# Tuning a minibinder against a flavodoxin

The target, a flavodoxin from Eubacteriales: MKPVVLYASRYGHTQRYAQWLGESLGCPVWNVKGLSPASLASYDTIVLGGSLYAGCMGGLSFLTRHAKAQKWVLFTCGAADPALEVIRQNIRDNVEKALPENRRDTPLFFLRGGLDYSRLSPLHRLIMWAFHQAILKKKDLTEVDRQILNTYGKTLDFTRRETLQPIVDFLQKA

The starting minibinder, 65 residues long: QFSIADLTPEQILKVATEFASSPRGLLNFLSSLDADDDDDDDEDFKEGERRFNEAFKKAYEKINQ

The site spans several kinds of target surface. A largely nonpolar helical face runs from Leu123 to Ile135, with Val144 and Ile148 nearby. Strands and loops around Tyr53, Gly59 and Ala80 expose backbone groups for hydrogen bonding, while Arg10, Lys33, Arg65 and Arg119 supply positive charge. The binder meets this surface with three helices and an acidic loop.

All structures and binding outcomes here are computed rather than measured. Each mutant is compared with the parent sequence, meaning the best design so far, and its mutations are carried forward only if it improves on that parent.

## 1. Phe45Asp

Binder Phe45, in the third helix, rests against target Ala8, Ser9, Arg10, Ser51, Tyr53 and Gly58. Would Phe45Asp strengthen the binder's modelled grip on the target?

No, it is predicted to weaken the grip, so Phe45 stays. The aspartate only grazes target Tyr53, and neighbouring binder Asp44 loses its packing against target Leu60 and Ser61. A short, charged side chain is probably a poor substitute for nonpolar bulk on this patch.

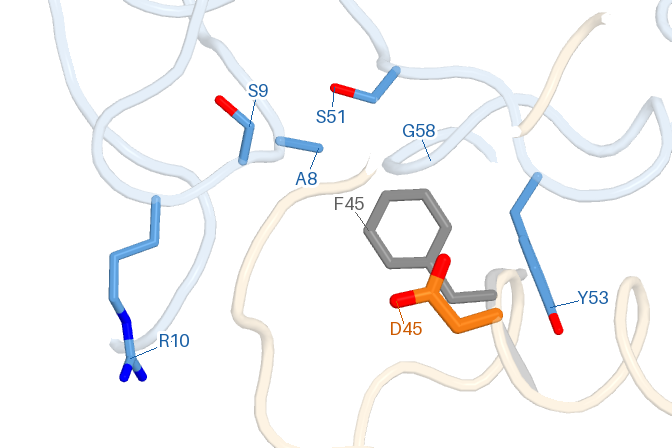
Phe45Asp, with the old side chain in gray, the new one in orange, and target residues including Arg10, Tyr53 and Gly58 in blue. These views use one predicted model apiece and draw its polar contacts as dashes; the text goes by what most predictions agree on, which may be fewer bonds.

## 2. Arg24Lys

Binder Arg24, early in the second helix, just brushes target Asn90. Can Arg24Lys be expected to benefit engagement of the target?

No, it is predicted to be inconsequential and is not kept. Lysine retains the positive charge but finds no lasting partner. The arginine probably contributes little that lysine cannot.

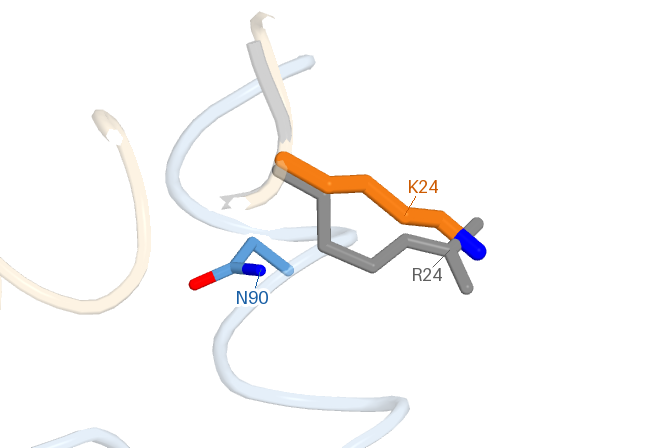
Arg24Lys beside target Asn90.

## 3. Glu47Lys/Arg51Gln

Binder Glu47 and Arg51, a turn apart in the third helix, both lean on target Cys56. How does Glu47Lys/Arg51Gln change predicted affinity for the target?

It probably leaves it unchanged, and the parent sequence stands. Lys47 still meets target Cys56, while Gln51 only skims that residue and Ala54. Since one charge is reversed and another removed, this patch seems not to depend on a particular charge pattern.

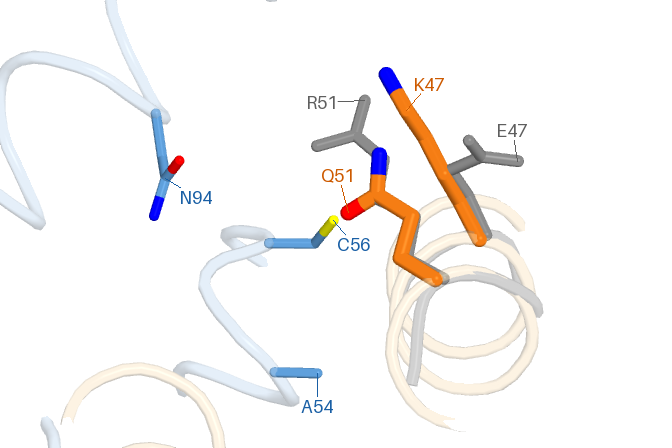
Glu47Lys/Arg51Gln with target Ala54, Cys56 and Asn94.

## 4. Asn28Tyr/Glu49Gln

Binder Asn28, in the second helix, touches target Ala54 and hydrogen bonds to Asn90 and Asn94. Binder Glu49, in the third, lies against target Tyr53. Would Asn28Tyr/Glu49Gln strengthen the modelled grip?

No, predicted binding stays roughly where it was, and neither mutation is kept. Tyr28 retains the packing but gives up the hydrogen bonds, and Gln49 stays on target Tyr53. Binder Arg51 gains a hydrogen bond to target Asn94, which may offset the loss.

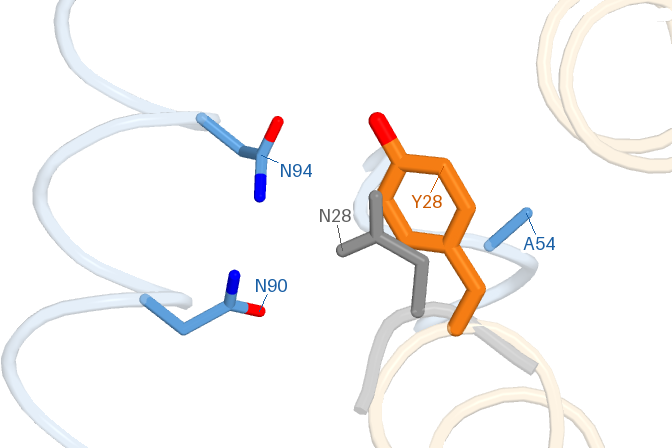
Asn28Tyr with target Ala54, Asn90 and Asn94.

## 5. Ser31Asn/Phe45Ile

Binder Ser31, in the second helix, touches target Leu52 and hydrogen bonds to the backbone of Gly55. Binder Phe45 covers the patch around target Arg10, Tyr53 and Gly58. Can Ser31Asn/Phe45Ile be expected to benefit engagement?

Yes, it is predicted to be beneficial, and this mutant becomes the parent sequence. Asn31 keeps target Leu52, reaches Gly78 and Ala80, and hydrogen bonds to the backbone of Ala79 and Ala80. Ile45 holds a smaller footprint on target Tyr53 and Gly58. Plausibly the longer amide secures a target loop while isoleucine preserves nonpolar cover that aspartate could not, but neither mutation can be credited alone.

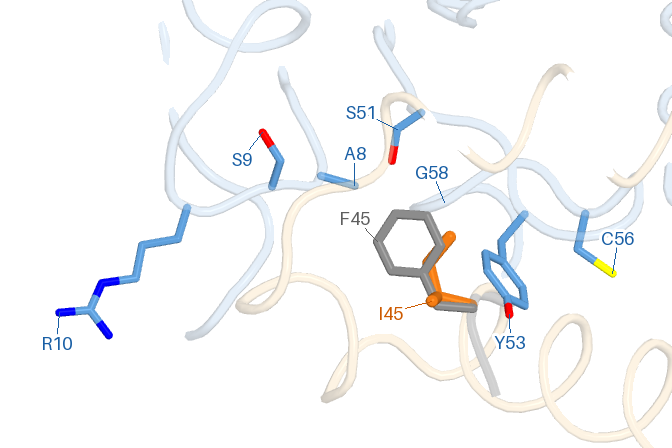
Phe45Ile among target residues including Arg10, Ser51, Tyr53 and Gly58.

## 6. Asn28Ser/Glu49Phe

Binder Asn28 still hydrogen bonds to target Asn90 and Asn94, and binder Glu49 still meets target Tyr53. How does Asn28Ser/Glu49Phe change predicted affinity?

It probably lowers it, so the pair is dropped. Ser28 touches target Ala54 without those hydrogen bonds, Phe49 sits on target Tyr53, and binder Asn31 slips off target Gly78. The missing bonds are unlikely to be the whole reason, since mutant 4 loses them at no evident cost. Serine may fill too little space, or phenylalanine too much.

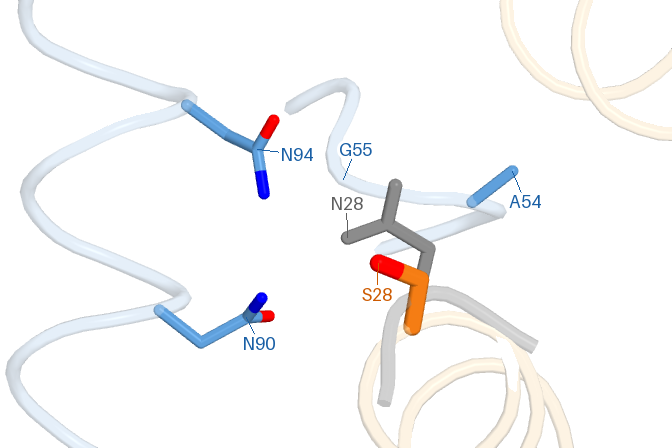
Asn28Ser with target Ala54, Gly55, Asn90 and Asn94.

## 7. Ile12Phe/Asp41Gln

Binder Ile12, in the first helix, contacts target Leu126, and Asp41 in the binder's loop forms a salt bridge with target Lys33. Would Ile12Phe/Asp41Gln strengthen the modelled grip?

No, computed binding hardly moves, and the parent sequence remains. Phe12 spreads over target Leu123, Leu126, Ile127 and Ala130, while Gln41 trades the salt bridge for a hydrogen bond. A gain and a loss may cancel, or both may be minor.

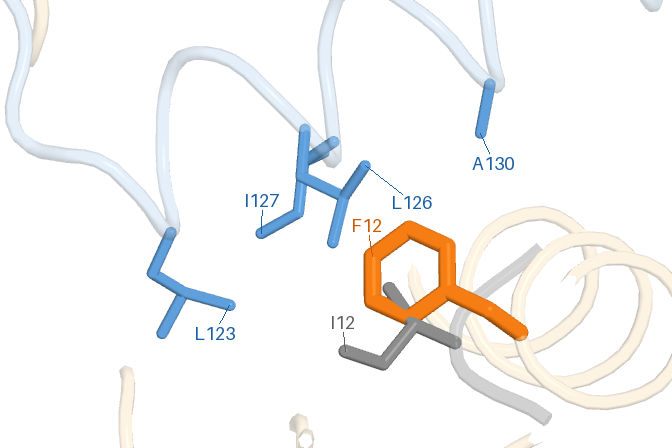
Ile12Phe with target Leu123, Leu126, Ile127 and Ala130.

## 8. Ile63Ala

Binder Ile63, near the end of the third helix, has no persistent contact with the target. Can Ile63Ala be expected to benefit engagement?

No, its computed effect is inconsequential, and Ile63 stays. Alanine has no target partner either, so the position is probably too remote to matter.

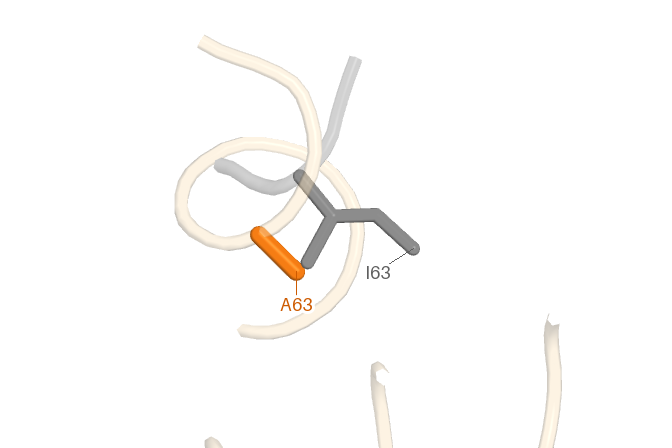
Ile63Ala, with no target residue near enough to be drawn.

## 9. Leu33Lys/Asp44Phe

Binder Leu33, in the second helix, nestles against target Leu120 and Met128. Binder Asp44, early in the third, hydrogen bonds to the backbone of target Gly59, Leu60 and Ser61 and to the Ser61 side chain. How does Leu33Lys/Asp44Phe change predicted affinity?

It probably lowers it sharply, and both mutations are discarded. Lys33 shifts to target Leu52 and Tyr53. Phe44 touches much of the target stretch from Ser51 to Gly58, but the hydrogen bond network is gone. A carboxylate suits a run of backbone amides as a phenyl ring cannot, and lysine is ill suited to a nonpolar niche, so either mutation or both could be responsible.

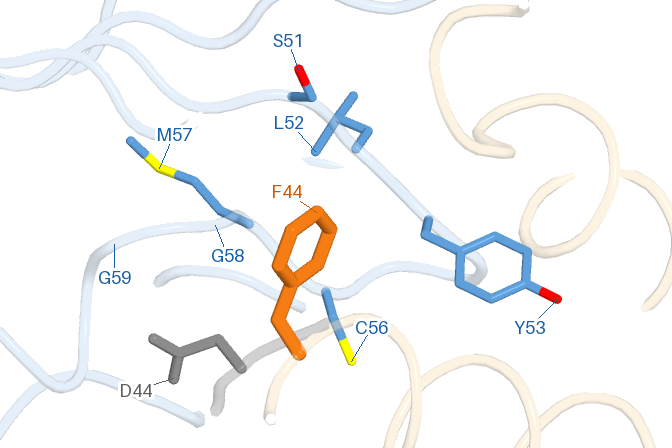
Asp44Phe among target residues including Tyr53, Met57, Gly58 and Gly59.

## 10. Leu27Phe/Asp39Glu

Binder Leu27, in the second helix, sits against target Val86, Asn90 and Val144. Asp39, in the binder's loop, only brushes target Arg10. Would Leu27Phe/Asp39Glu strengthen the modelled grip?

No, predicted binding stays about level, and neither mutation is retained. Phe27 adds target Ile87, while Glu39 touches target Ser9 and hydrogen bonds to Ser51. A salt bridge from binder Arg24 to target Asp93 disappears. The added contacts appear to bring no net benefit.

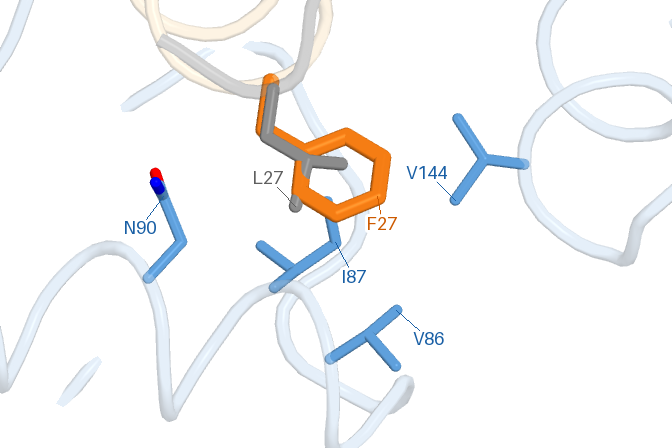
Leu27Phe with target Val86, Ile87, Asn90 and Val144.

## 11. Leu27Ile

Binder Leu27 therefore still lies among target Val86, Asn90 and Val144. Can Leu27Ile be expected to benefit engagement?

Yes, it is computed to be beneficial, and Ile27 joins the parent sequence. It keeps those neighbours and adds target Ile87. Phenylalanine reaches the very same residues, so the contacts alone do not explain the gain. Isoleucine branches closer to the backbone, and that shape may fit this spot more snugly.

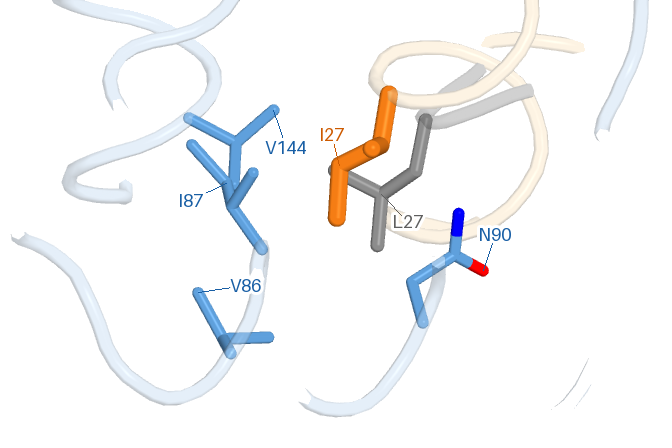
Leu27Ile with target Val86, Ile87, Asn90 and Val144.

## 12. Asp36Ser

Asp36, in the binder's acidic loop, forms a salt bridge with target Arg119. How does Asp36Ser change predicted affinity?

It probably leaves it unchanged, so Asp36 remains. Serine loses the bridge and only grazes target Tyr11. Salt bridges on flexible loops often yield little because water competes for both charges, which may be the case here.

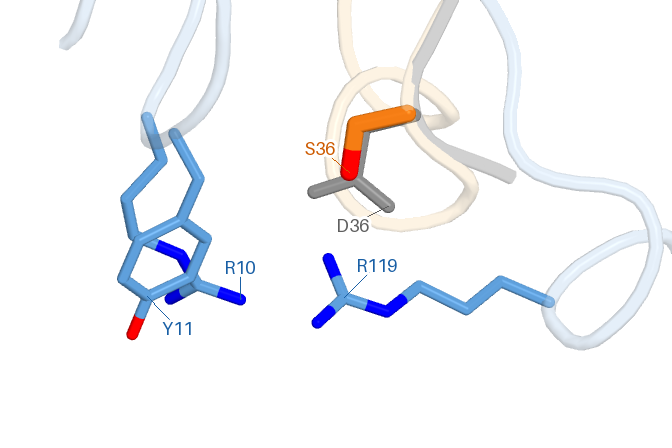
Asp36Ser with target Arg10, Tyr11 and Arg119.

## 13. Ala20Tyr/Leu30Ala

Binder Ala20, in the first helix, touches target Phe131. Binder Leu30, in the second, fits among target Ala79, Ala80, Gln147 and Ile148. Would Ala20Tyr/Leu30Ala strengthen the modelled grip?

No, it is predicted to weaken the grip, and the parent sequence stands. Tyr20 extends over target Phe131, Ala134 and Ile135 and hydrogen bonds to Lys138 and Asp145, whereas Ala30 scarcely reaches target Ala79 and Ala80. The space left by leucine probably costs more than the tyrosine returns, although tyrosine may carry a penalty of its own.

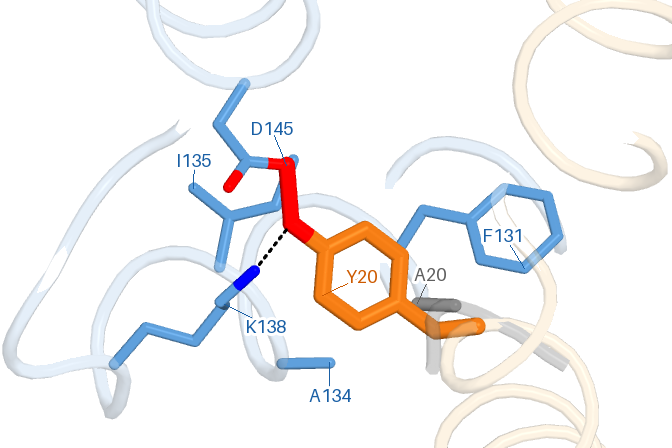
Ala20Tyr with target Phe131, Ala134, Ile135, Lys138 and Asp145.

## 14. Ile4Val/Arg24Lys

Ile4, in the binder's opening loop, contacts target Leu123 and Ile127, and binder Arg24 now sits near the similarly charged target Lys97. Can Ile4Val/Arg24Lys be expected to benefit engagement?

No, the pair is predicted to be inconsequential and is left behind. Val4 keeps only target Leu123, and Lys24 lightly touches target Asn90. Both positions seem peripheral enough to tolerate conservative changes.

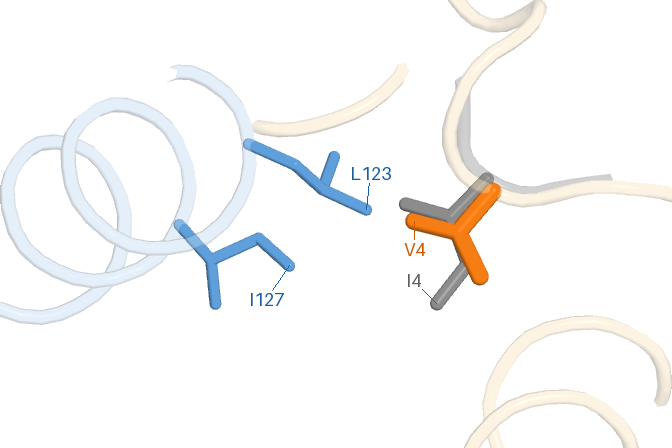
Ile4Val with target Leu123 and Ile127.

## 15. Pro9Tyr/Leu30Met

Binder Pro9, in the first helix, rests on target Leu126, while binder Leu30 spans target Ala79, Ala80, Gln147 and Ile148. How does Pro9Tyr/Leu30Met change predicted affinity?

It probably leaves it much the same, and neither mutation is adopted. Tyr9 stays on target Leu126, and Met30 keeps the leucine's partners while adding target Thr151. Together with mutant 13, this suggests that binder position 30 needs a sizeable nonpolar side chain, though not necessarily leucine.

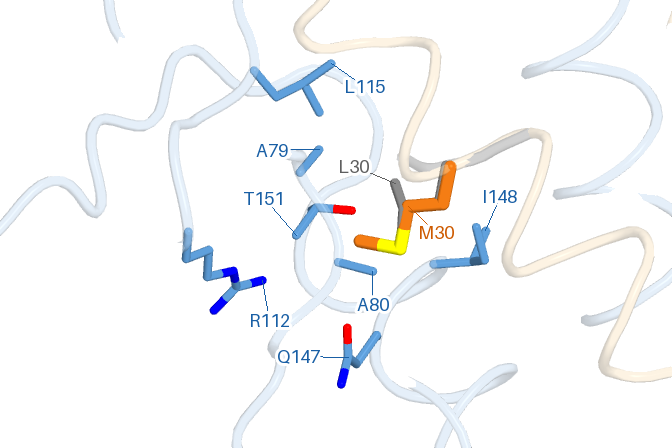
Leu30Met among target residues including Ala79, Ala80, Gln147, Ile148 and Thr151.

## 16. Gly48Arg/Phe52His

In the binder's third helix, Gly48 skims target Tyr53, Ala54 and Cys56, and Phe52 contacts target Ile127. Would Gly48Arg/Phe52His strengthen the modelled grip?

No, it is predicted to weaken the grip greatly, and the mutant is discarded. Arg48 presses on target Tyr53 and Cys56, His52 leaves target Ile127 for Tyr53, and binder Asp42 loses hold of target Gly58 and Gly59. Arginine may crowd a close approach that glycine allows, and the more polar histidine may erode nonpolar packing. Their shares cannot be separated.

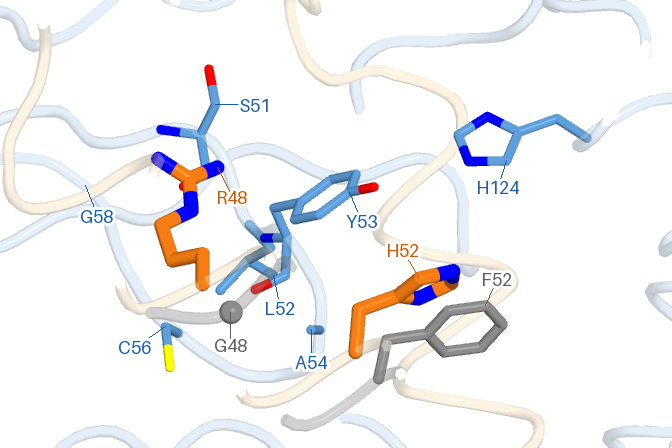
Gly48Arg/Phe52His among target residues including Tyr53, Ala54, Cys56 and His124.

## 17. Arg24Lys/Glu47Leu

Binder Arg24 remains near target Lys97, and binder Glu47 lies against target Cys56. Can Arg24Lys/Glu47Leu be expected to benefit engagement?

No, the computed effect is inconsequential, and the parent sequence is unchanged. Lys24 brushes target Asn90, and Leu47 stays on target Cys56. Glutamate, lysine and leucine all make that contact, suggesting little chemical preference at binder position 47.

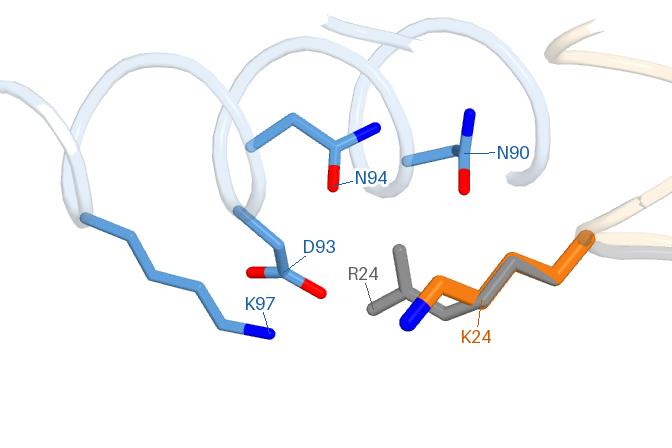
Arg24Lys with target Asn90, Asp93, Asn94 and Lys97.

## 18. Phe19Leu/Glu49Ile

Binder Phe19, in the first helix, meets target Phe131, and binder Glu49 lies on target Tyr53. How does Phe19Leu/Glu49Ile change predicted affinity?

It probably raises it, and both mutations enter the parent sequence. Each new residue keeps its predecessor's partner, while binder Leu26 gains target Ile135 and binder Phe52 gains target Tyr53. Isoleucine may suit the tyrosine ring better than a carboxylate does, and leucine may let its neighbours settle. Neither is tested alone, and the predicted loss with Phe49 in mutant 6 cautions against assuming that any nonpolar residue will do.

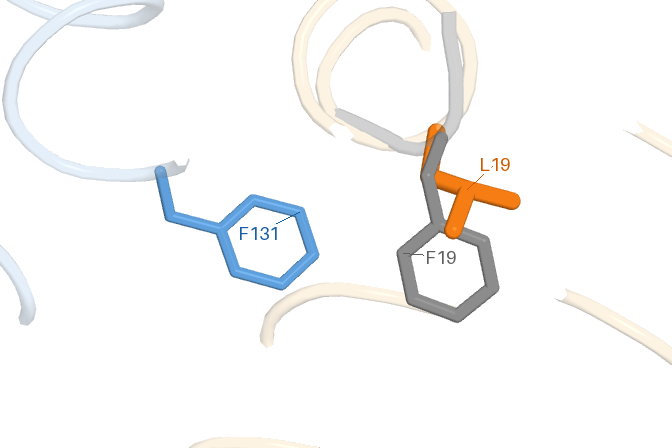
Phe19Leu beside target Phe131.

## 19. Glu18Val/Ser21Gln

Binder Glu18 and Ser21, in the first helix, have no lasting partners on the target. Would Glu18Val/Ser21Gln strengthen the modelled grip?

No, predicted binding stays roughly where it was, and the pair is not kept. Val18 and Gln21 do not engage the target either, which probably explains the indifference.

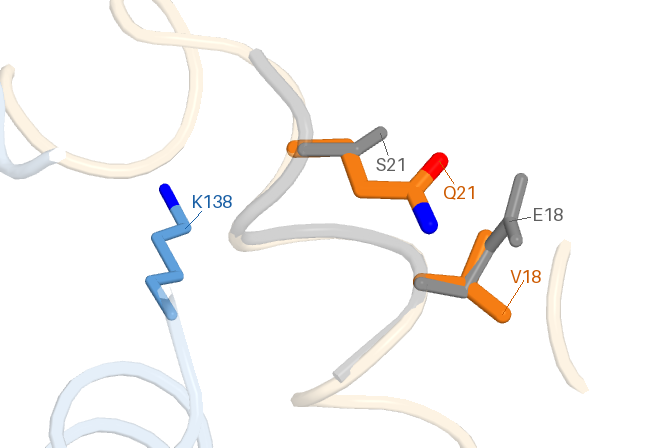
Glu18Val/Ser21Gln with target Lys138.

## What this target wants from a binder

The best design overall is mutant 18, which carries Phe19Leu/Leu27Ile/Ser31Asn/Phe45Ile/Glu49Ile. It is predicted to bind far better than the starting design, and its interface is modelled with confidence.

Its sequence: QFSIADLTPEQILKVATELASSPRGLINFLNSLDADDDDDDDEDIKEGIRRFNEAFKKAYEKINQ

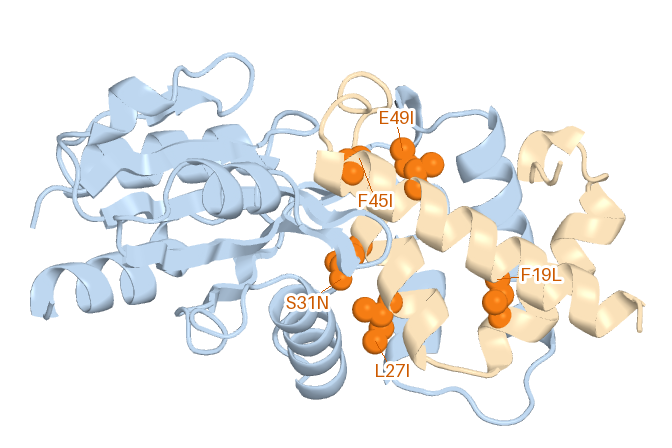
The whole final complex, with the target in pale blue, the binder in pale orange, and side chains that differ from the start as orange spheres.

The predictions favor nonpolar side chains of suitable shape along the binder's second helix: isoleucine at 27 against target Val86, Ile87 and Val144, leucine or methionine at 30 against target Ala80 and Ile148, and leucine at 33 against target Leu120 and Met128. On the flanks, they favor binder Leu19 on target Phe131, and binder Ile45, Ile49 and Phe52 around target Tyr53, with glycine retained at 48. Among the adopted mutations only Leu27Ile is tested alone, so the others are inferred from pairs.

The favored polar anchors engage the target's backbone: binder Asn31 at target Ala79 and Ala80, and binder Asp44 at target Gly59 through Ser61. Binder Asn28 is a sensible residue to keep, although its hydrogen bonds appear replaceable. Binder positions 18, 21, 24, 36, 47 and 63 look tolerant of the changes tried.

The predictions argue against aspartate at binder position 45 and, with the caution owed to paired mutations, against charge at 33, an aromatic ring at 44, alanine at 30, serine at 28 with phenylalanine at 49, and bulk at 48 with a polar ring at 52. They favor preserving the backbone anchors and refining the nonpolar fit over simply adding contacts.